# Mutations at the interface of a minibinder and an Inovirus Gp2 family protein

The binder covers a largely helical surface of its target, an Inovirus Gp2 family protein from Enterobacterales. This surface joins the target's N-terminal segment to a stretch near its C terminus, and mixes aliphatic and aromatic side chains with polar and acidic ones.

Target sequence: MNADDIIGSYGPLNPDYLNRMTKTIQAALKEHPRTFALRVDLRLPDDILARTDPALISRFMDSLKAKLKADLAKKESEGKRVHPSTLRYVWVREFNEQEDKKHYHVLLLLNKDAYAFLGDYRQQTGNLAALITQAWLSALGINDERYQSLTYFPKNPCYYLNIKMLDTDGVYAKLMTRVSYLAKERSKISADGERNFGCSHR

The starting design is a helical minibinder of 79 residues.

Starting sequence: MTQDEKDAAELARLSPRSKAILGDHARRVRSAGLNPDKLPNSVKIILTGLYGSEKKAEVVERLLRVFMRQQDAQQQRQQ

Backbone model:
């Protein structure tokens, strides 16, 4: 197999999505040289067939941003040292085989100096996992904390990036391997006409 | 013949389509703030994602490095 055949064989990943992911991660590292990257999956409840609300993921991000801002303000009022954290993100939307239910795969990017731990998943307050869950339930319009499982943290969801060690500690390589999967080429037109991929603009 | 000289000869024989694809990869890598000479493992991981194979990614990364060095040399001559 010659070099022309190899070079031309790339795919099925969408190169534009992969480029946008890389730019978003790079922007996070430029602002926050120690970046906490976090994988989370966002699910809809079983009794809600395929929500077609195109603003759902945007409401989640806006709610999470507001909750993080409030959390840091509370910590500062309690005398704790706080560091600003700009929320950055990449998300991809997938549908089940029947195309009536959607899920979001999300990468969140935060200042590691402000947030370095998810916390105990079983606690309903006082940790990052709870803030993320509360933001998702708020976006869904759900007031029942029994729906906590609609946020799912996959195995090994946390990556701790340091701009000074990107090619030496292996963490960036592991993260890029993990998140490149989110850049899969999608051939189906979504039922609601919305994007299957999105990311922070800054 | 050194490996760099072999790689340069291989690059020169590539089809125009392959050179255009390497150009796209070069733009991607540069826009991410990456450089195969400084961060070779990170570039390989991106390419492994695109190609689905470490073996293919290694071939592409090797040629991409030579391609980008040639682009940089051309830019310097135009100054």
């Amino acid at each position: 197999m010659n070099a022309d055949d190899i070079i031309g064989s790339y795919g099925p990943l969408n190169p534009d999505y992969l480029n946008r992911m890389t730019k978003t991660i790079q922007a996070a590292l430029k602002e926050h040289p120690r970046t906490f990257a976090l994988r989370v999956d966002l699910r809809l409840p079983d009794d809600i067939l395929a929500r077609t609300d195109p603003a759902l993921i945007s409401r989640f991000m806006d709610s999470l941003k507001a909750k993080l801002k409030a959390d840091l303000a509370k910590k500062e009022s309690e005398g704790k040292r706080v560091h600003p954290s700009t929320l950055r993100y990449v998300w991809v939307r997938e549908f089940n085989e029947q195309e009536d239910k959607k899920h979001y795969h999300v990468l969140l990017l935060l200042n590691k100096d402000a947030y370095a731990f998810l916390g105990d998943y079983r606690q309903q307050t006082g940790n990052l996992a709870a803030l993320i869950t509360q933001a998702w339930l708020s976006a869904l319009g759900i007031n029942d904390e029994r729906y906590q499982s609609l946020t799912y943290f996959p195995k090994n969801p946390c990556y701790y990036l340091n701009i000074k060690m990107l090619d030496t500690d292996g963490v960036y390589a592991k993260l890029m391997t993990r998140v490149s999967y989110l850049a899969k080429e999608r051939s189906k037109i979504s039922a609601d006409g919305e994007r299957n991929f999105g990311c922070s603009h800054r | 013949m050194t490996q760099d000289e072999k790689d340069a000869a291989e690059l020169a024989r590539l089809s125009p389509r392959s050179k255009a694809i390497l150009g796209d990869h070069a733009r991607r890598v540069r826009s991410a703030g990456l450089n195969p000479d400084k961060l070779p493992n990170s570039v390989k991981i991106i390419l492994t994602g695109l190609y689905g194979s470490e073996k293919k990614a290694e071939v592409v990364e090797r040629l991409l490095r030579v391609f980008m060095r040639q682009q940089d040399a051309q830019q310097q001559r135009q100054q």

Most of its contacts come from its second and third helices and the nearby loops. Each mutant is made from, and compared with, the best design so far, called the reference. All structures and outcomes are computed predictions, and none comes from a laboratory measurement.

## 1. Binder position 39

The first mutation is leucine 39 to asparagine, in a loop where the leucine rests against target Leu166 and Asp167. Predicted affinity is essentially unchanged, and the starting design remains the reference. Asn39 only grazes Asp167. Binder Leu50 gains contact with target Tyr10, but hydrogen bonds to target Asn19 and Asp167 are lost elsewhere.

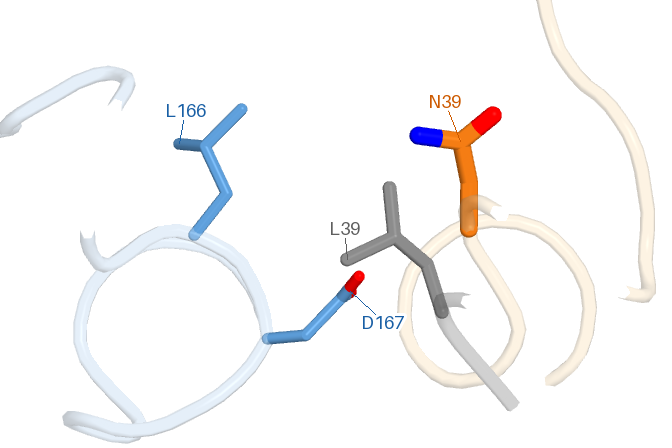
Leucine 39 to asparagine, with the old side chain in gray, the new one in orange, and target Leu166 and Asp167 in blue. These views use one predicted model apiece and draw its polar contacts as dashes; a bond that most other predictions lack is treated as absent in the text.

## 2. Binder position 51

This mutant changes tyrosine 51 to isoleucine in helix 3. The tyrosine lies against target Ile7, Ser9 and Tyr10 and hydrogen-bonds to the Ile7 backbone. Predicted affinity falls. No reliable binding pose emerges, but isoleucine lacks both the ring and the hydroxyl, and either loss could matter.

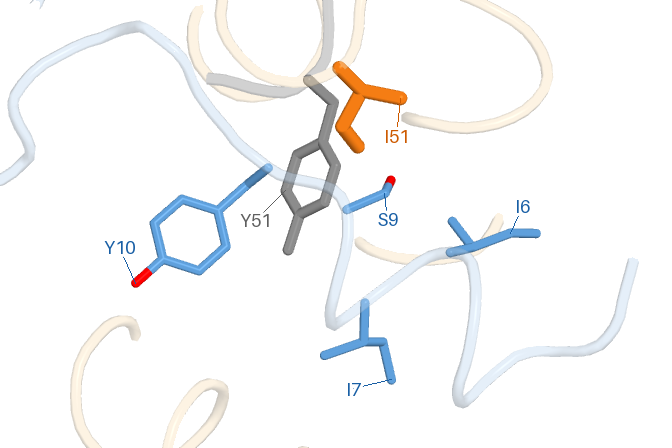
Tyrosine 51 to isoleucine, overlaid on the reference pose beside target Ile6, Ile7, Ser9 and Tyr10.

## 3. Binder position 22

Mutating leucine 22 to glycine removes a helix 2 side chain that touches target Ile7. Predicted affinity decreases sharply, and the mutant cannot be placed with confidence. Glycine probably leaves a gap in the hydrophobic contact, and its flexibility may also destabilize the helix.

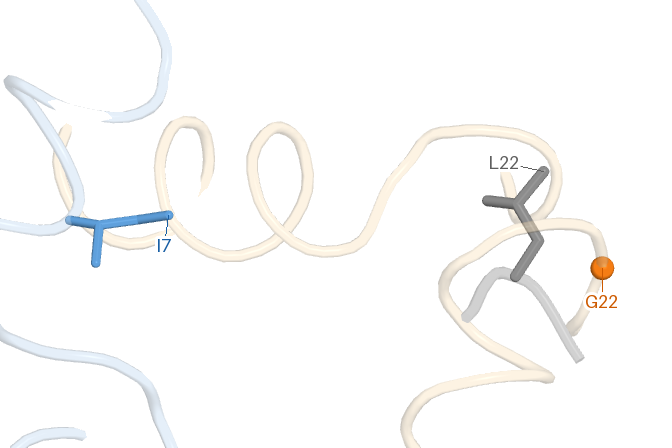
Leucine 22 to glycine, next to target Ile7.

## 4. Binder position 14

In the loop before helix 2, leucine 14 to lysine replaces a residue that contacts target Ala3 and Ile7. The mutation is predicted to weaken binding. The resulting pose is uncertain, although a charged amine is plausibly a poor partner for these nonpolar side chains.

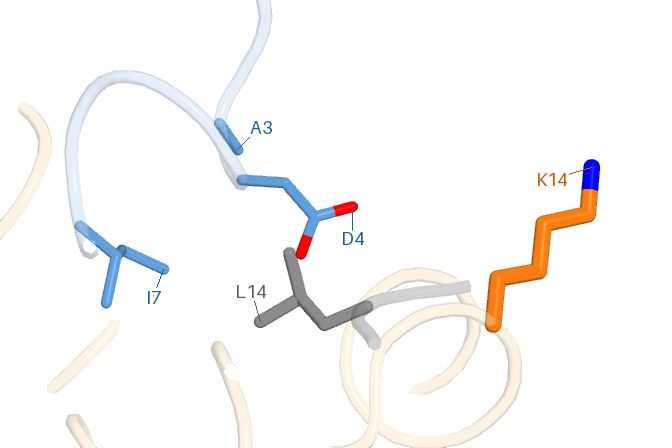
Leucine 14 to lysine, overlaid on the reference pose near target Ala3, Asp4 and Ile7.

## 5. Binder position 21

The next mutation is isoleucine 21 to glutamine, where helix 2 meets target Ile7 and Tyr10. Predicted affinity decreases, with no dependable model of the complex. A likely cause is the cost of moving a polar amide out of water and into a hydrophobic contact.

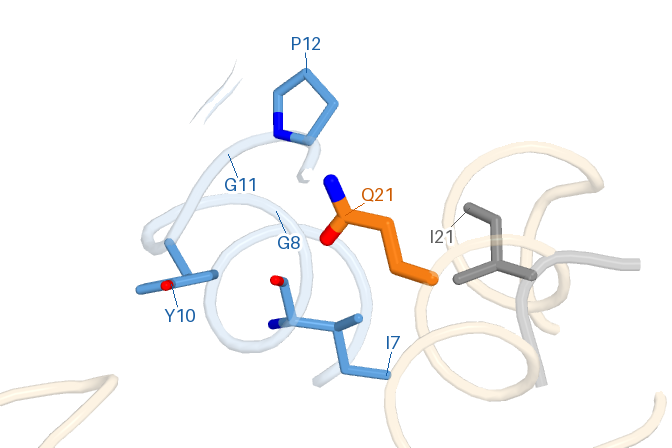
Isoleucine 21 to glutamine, with target Ile7, Gly8, Tyr10, Gly11 and Pro12.

## 6. Binder position 22

Changing leucine 22 to tyrosine puts an aromatic ring where the leucine meets target Ile7. Predicted affinity falls steeply, and the binder's placement is unresolved. Since glycine also carries a large penalty, the position appears to need a nonpolar side chain of about leucine's size and shape.

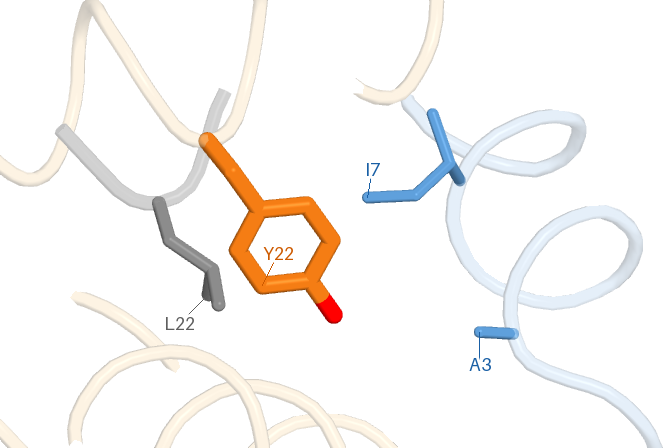
Leucine 22 to tyrosine, beside target Ala3 and Ile7.

## 7. Binder position 51

Tyrosine 51 to methionine substitutes a flexible chain for the residue that contacts target Ile7, Ser9 and Tyr10 and bonds to the Ile7 backbone. This is predicted to weaken binding, and it yields no trustworthy pose. Together with the isoleucine mutant, it suggests that hydrophobicity alone does not replace tyrosine.

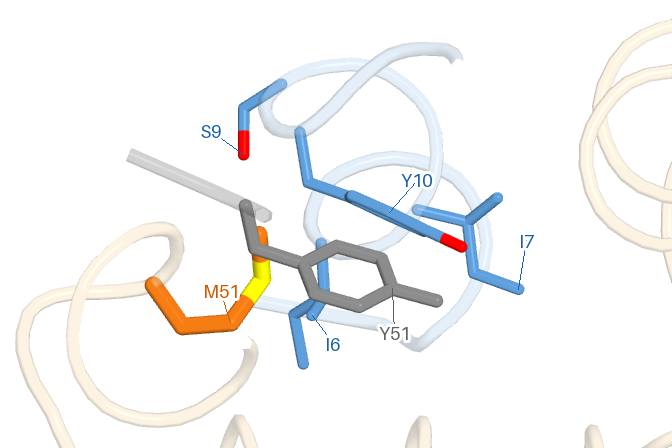
Tyrosine 51 to methionine, among target Ile6, Ile7, Ser9 and Tyr10.

## 8. Binder position 63

In helix 4, leucine 63 to histidine alters a residue that only brushes target Ala3 and Ile7. Predicted affinity holds about level, so the mutation is not kept. His63 settles against Ile7 and binder Leu50 reaches target Tyr10 and Leu13, while binder Ser31 loses its hydrogen bond to target Asn19. These changes may offset one another.

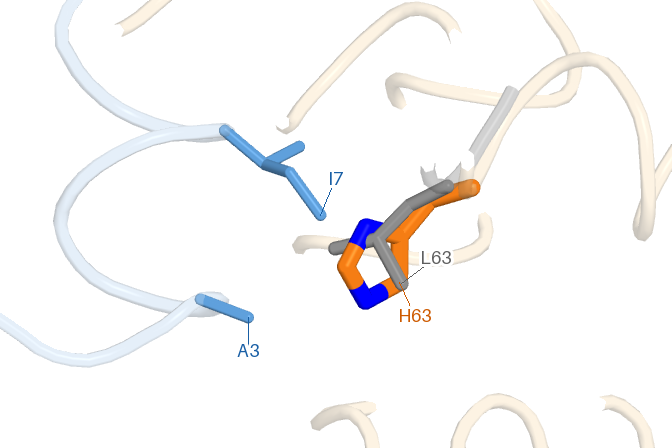
Leucine 63 to histidine, near target Ala3 and Ile7.

## 9. Binder position 28

This mutant changes arginine 28 to leucine in helix 2, where the arginine lies along target Pro15 and Asn19. Predicted affinity rises, and the mutant becomes the reference.

The binder shifts on the target, and Leu28 contacts target Leu18, Met176 and Ser180. Binder Arg17 and Asp24 gain hydrogen bonds to the backbones of target Gly8 and Leu13, respectively. In exchange, binder Ile21, Ser31 and Ala32 lose their respective contacts with target Tyr10, Asn19 and Thr22. Leucine probably suits the nonpolar surface of Leu18 and Met176 better than a charged side chain does, although the wider rearrangement may contribute.

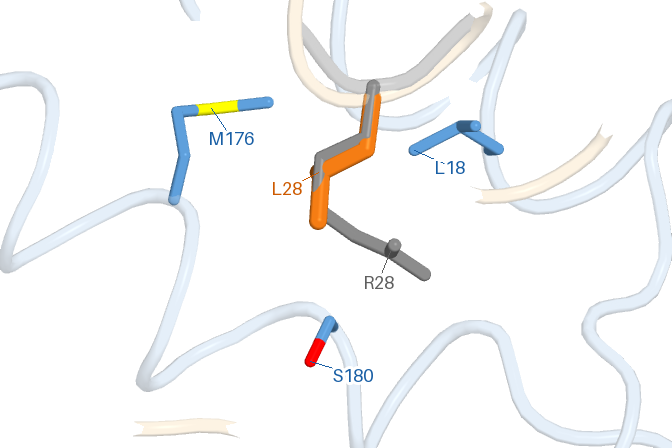
Arginine 28 to leucine, with the old binder overlaid on the new pose beside target Leu18, Met176 and Ser180.

## 10. Binder position 51

Tyrosine 51 to glutamine is tested in the new reference, where the tyrosine still touches target Ile7 and Tyr10 and bonds to the Ile7 backbone. A large decrease in predicted affinity follows, without a well-defined pose. Glutamine can donate hydrogen bonds, so the substitutions here jointly suggest a need for tyrosine's combination of ring, reach and hydroxyl.

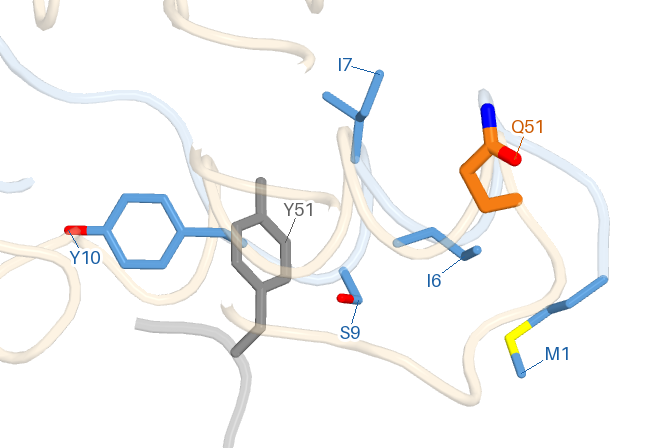
Tyrosine 51 to glutamine, overlaid on the reference pose with target Met1, Ile6, Ile7, Ser9 and Tyr10.

## 11. Binder position 50

Leucine 50 to tyrosine enlarges a helix 3 residue that leans on target Tyr10. The mutation is predicted to weaken binding greatly. The complex is too uncertain to show new contacts, but a bulky, rigid ring may not fit the space available.

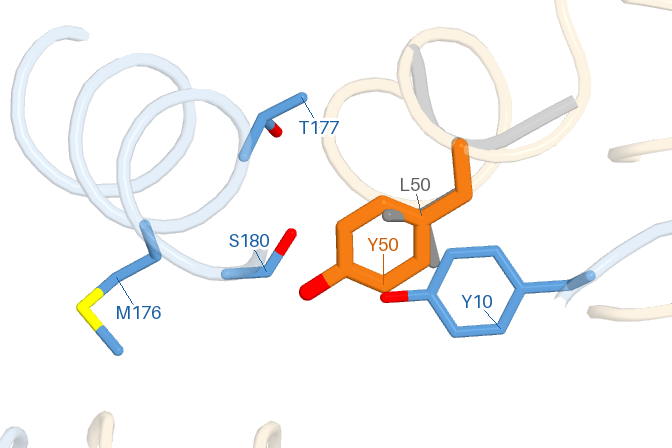
Leucine 50 to tyrosine, with target Tyr10, Met176, Thr177 and Ser180.

## 12. Binder position 32

Alanine 32 to glutamine lengthens a helix 2 side chain that now sits against target Tyr172 and Met176. Predicted affinity falls. Gln32 keeps Tyr172 and reaches target Thr22, but loses Met176. Binder Leu28 also parts from Met176, and binder Asp24 from target Leu13, suggesting that the longer side chain displaces the helix.

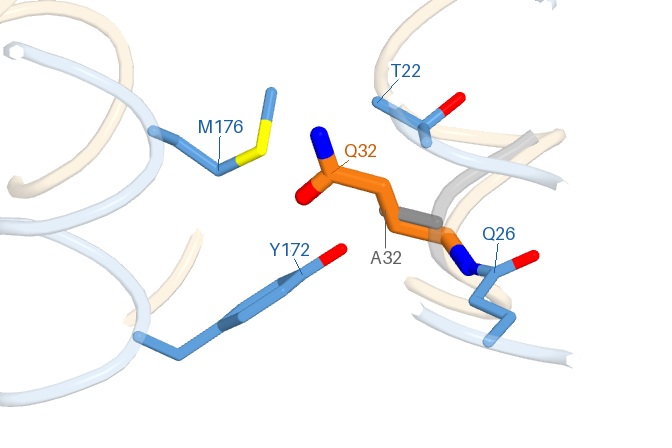
Alanine 32 to glutamine, with the old binder overlaid on the new pose near target Thr22, Gln26, Tyr172 and Met176.

## 13. Binder position 10

In helix 1, glutamate 10 to asparagine shortens and neutralizes a residue touching target Ala3. Predicted affinity decreases, and no convincing pose is found. That modest contact does not explain the result, though asparagine's lower helix propensity may play a part.

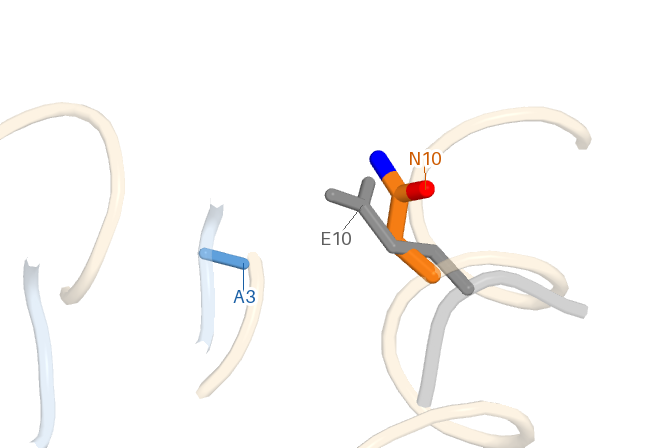
Glutamate 10 to asparagine, next to target Ala3.

## 14. Binder position 50

Leucine 50 to methionine replaces the branched side chain on target Tyr10 with a longer, unbranched one. Predicted affinity increases substantially, and this mutant, which retains Leu28, becomes the reference.

Met50 spans target Tyr10 and Ser180. Binder Ile21 gains contact with target Gly11 and Pro12, and the backbone of binder Ala32 hydrogen-bonds to target Tyr172. Binder Arg17, His25 and Leu28 lose their respective contacts with target Gly8, Tyr10 and Met176. Methionine's flexibility probably lets it extend into a space that leucine underfills and tyrosine overcrowds.

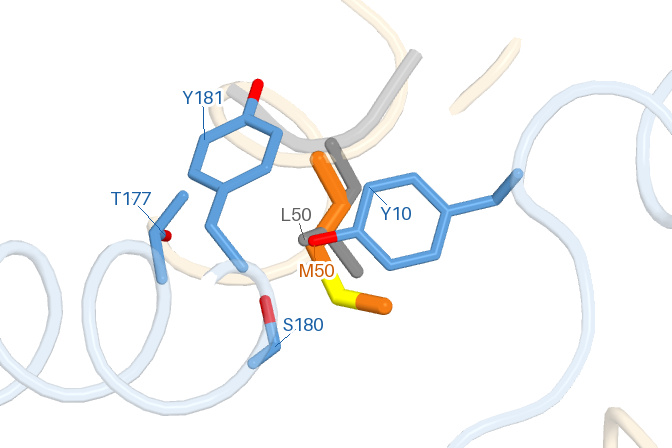
Leucine 50 to methionine, among target Tyr10, Thr177, Ser180 and Tyr181.

## 15. Binder position 21

Isoleucine 21 to valine trims one carbon from a side chain that now touches target Ile7, Gly11 and Pro12. The change is predicted to weaken binding. Val21 reaches only Ile7, while binder Arg17 and His25 regain target Gly8 and Tyr10. Taken with the glutamine mutant, this suggests that both length and nonpolar character matter here.

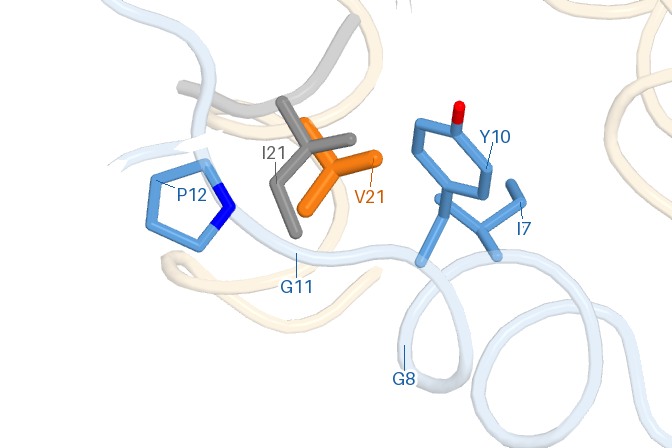
Isoleucine 21 to valine, beside target Ile7, Gly8, Tyr10, Gly11 and Pro12.

## 16. Binder position 39

Leucine 39 to asparagine is tested again, in a reference where the leucine contacts only target Asp167. Predicted affinity rises, and Asn39 joins Leu28 and Met50 in the reference.

Asn39 keeps the contact and adds a hydrogen bond to Asp167, and binder Ser42 also bonds to that residue. An amide is a natural partner for a carboxylate. The same mutation is neutral in the starting design, so the intervening mutations probably position the loop to use it.

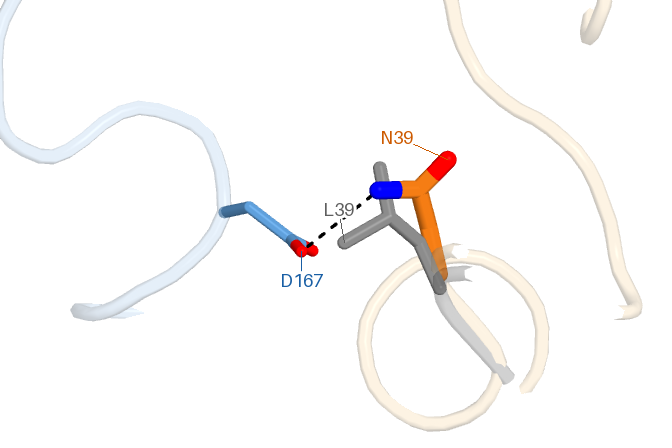
Leucine 39 to asparagine, next to target Asp167.

## 17. Binder position 32

This mutant changes alanine 32 to arginine. The alanine nestles against target Tyr172 and Met176, and its backbone hydrogen-bonds to Tyr172. Predicted affinity falls sharply, leaving the binding geometry in doubt. A long, charged side chain is probably hard to accommodate in this close, mostly nonpolar contact.

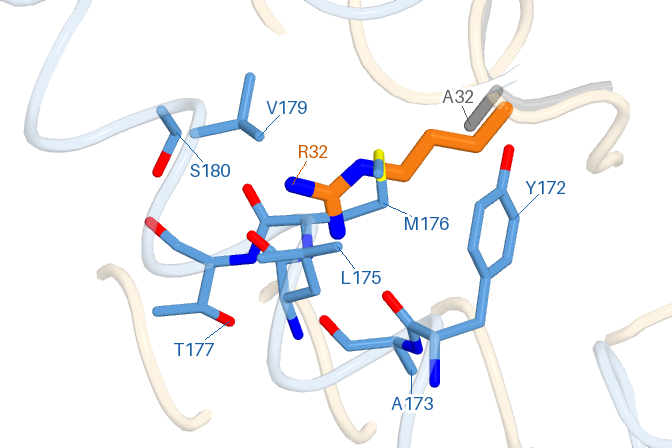
Alanine 32 to arginine, overlaid on the reference pose with target residues including Tyr172, Met176 and Ser180.

## 18. Binder position 32

Alanine 32 to glutamine is repeated in the current reference, where the alanine touches target Tyr172 and Met176 and bonds to Tyr172 through its backbone. The mutation is predicted to weaken binding severely.

Gln32 touches both residues and adds target Thr22, but the backbone hydrogen bond disappears. Binder Ile21 loses target Gly11 and Pro12, and binder Asp24 loses its bond to target Leu13. New contacts from binder Glu10, His25 and Ser42 evidently do not compensate. Extra bulk here again seems to unseat helix 2.

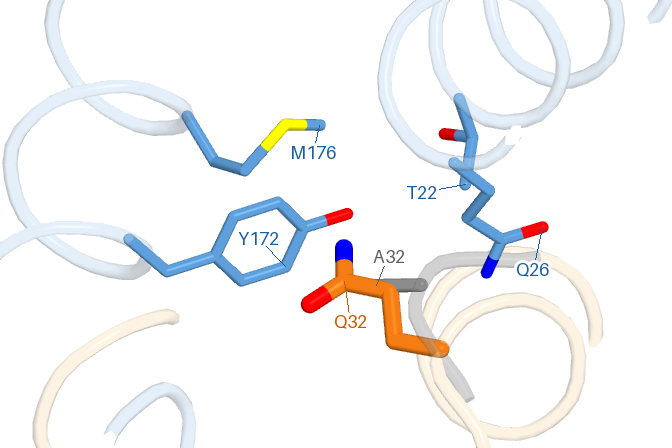
Alanine 32 to glutamine, with target Thr22, Gln26, Tyr172 and Met176.

## The final design and what the target favors

The best design is mutant 16, which combines arginine 28 to leucine, leucine 50 to methionine and leucine 39 to asparagine. Its predicted affinity is far above that of the starting design, and its interface is modelled with confidence.

Final sequence: MTQDEKDAAELARLSPRSKAILGDHARLVRSAGLNPDKNPNSVKIILTGMYGSEKKAEVVERLLRVFMRQQDAQQQRQQ

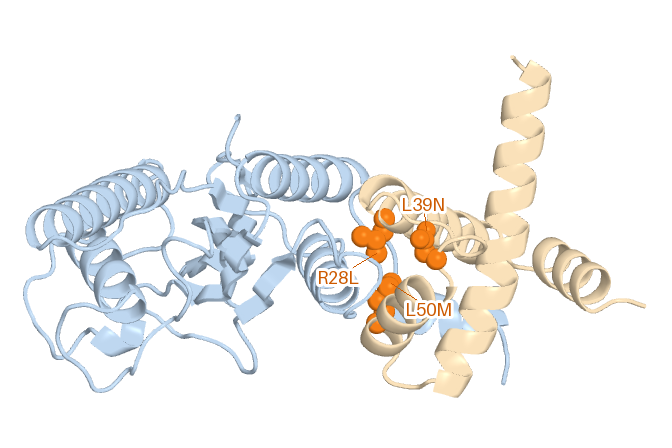
The final complex, with the target in pale blue, the binder in pale orange and the side chains that differ from the start as orange spheres.

The predictions favor a well-fitted hydrophobic cluster around target Ile7, supplied by binder Leu14, Ile21, Leu22 and Tyr51. Every substitution tried at these positions lowers predicted affinity. They also favor leucine at binder position 28, against target Leu18, and a flexible methionine at position 50, between target Tyr10 and Ser180. Binder position 32 does best as a small alanine against target Tyr172 and Met176.

Polar side chains suit the target's acidic residues and accessible backbone. Binder Asn39 and Ser42 hydrogen-bond to target Asp167, although the benefit of Asn39 appears only with the other retained mutations present. Binder Ser15 and Ser18 bond to target Asp4, and binder Asp24 to the backbone of target Leu13, but no mutant tests these serines or Asp24 directly.

On the binder, the predictions argue against charged or polar replacements in the hydrophobic cluster, shortening Ile21, greatly changing the size of Leu22 and removing the ring of Tyr51. They likewise disfavor asparagine at position 10, tyrosine at position 50 and long side chains at position 32.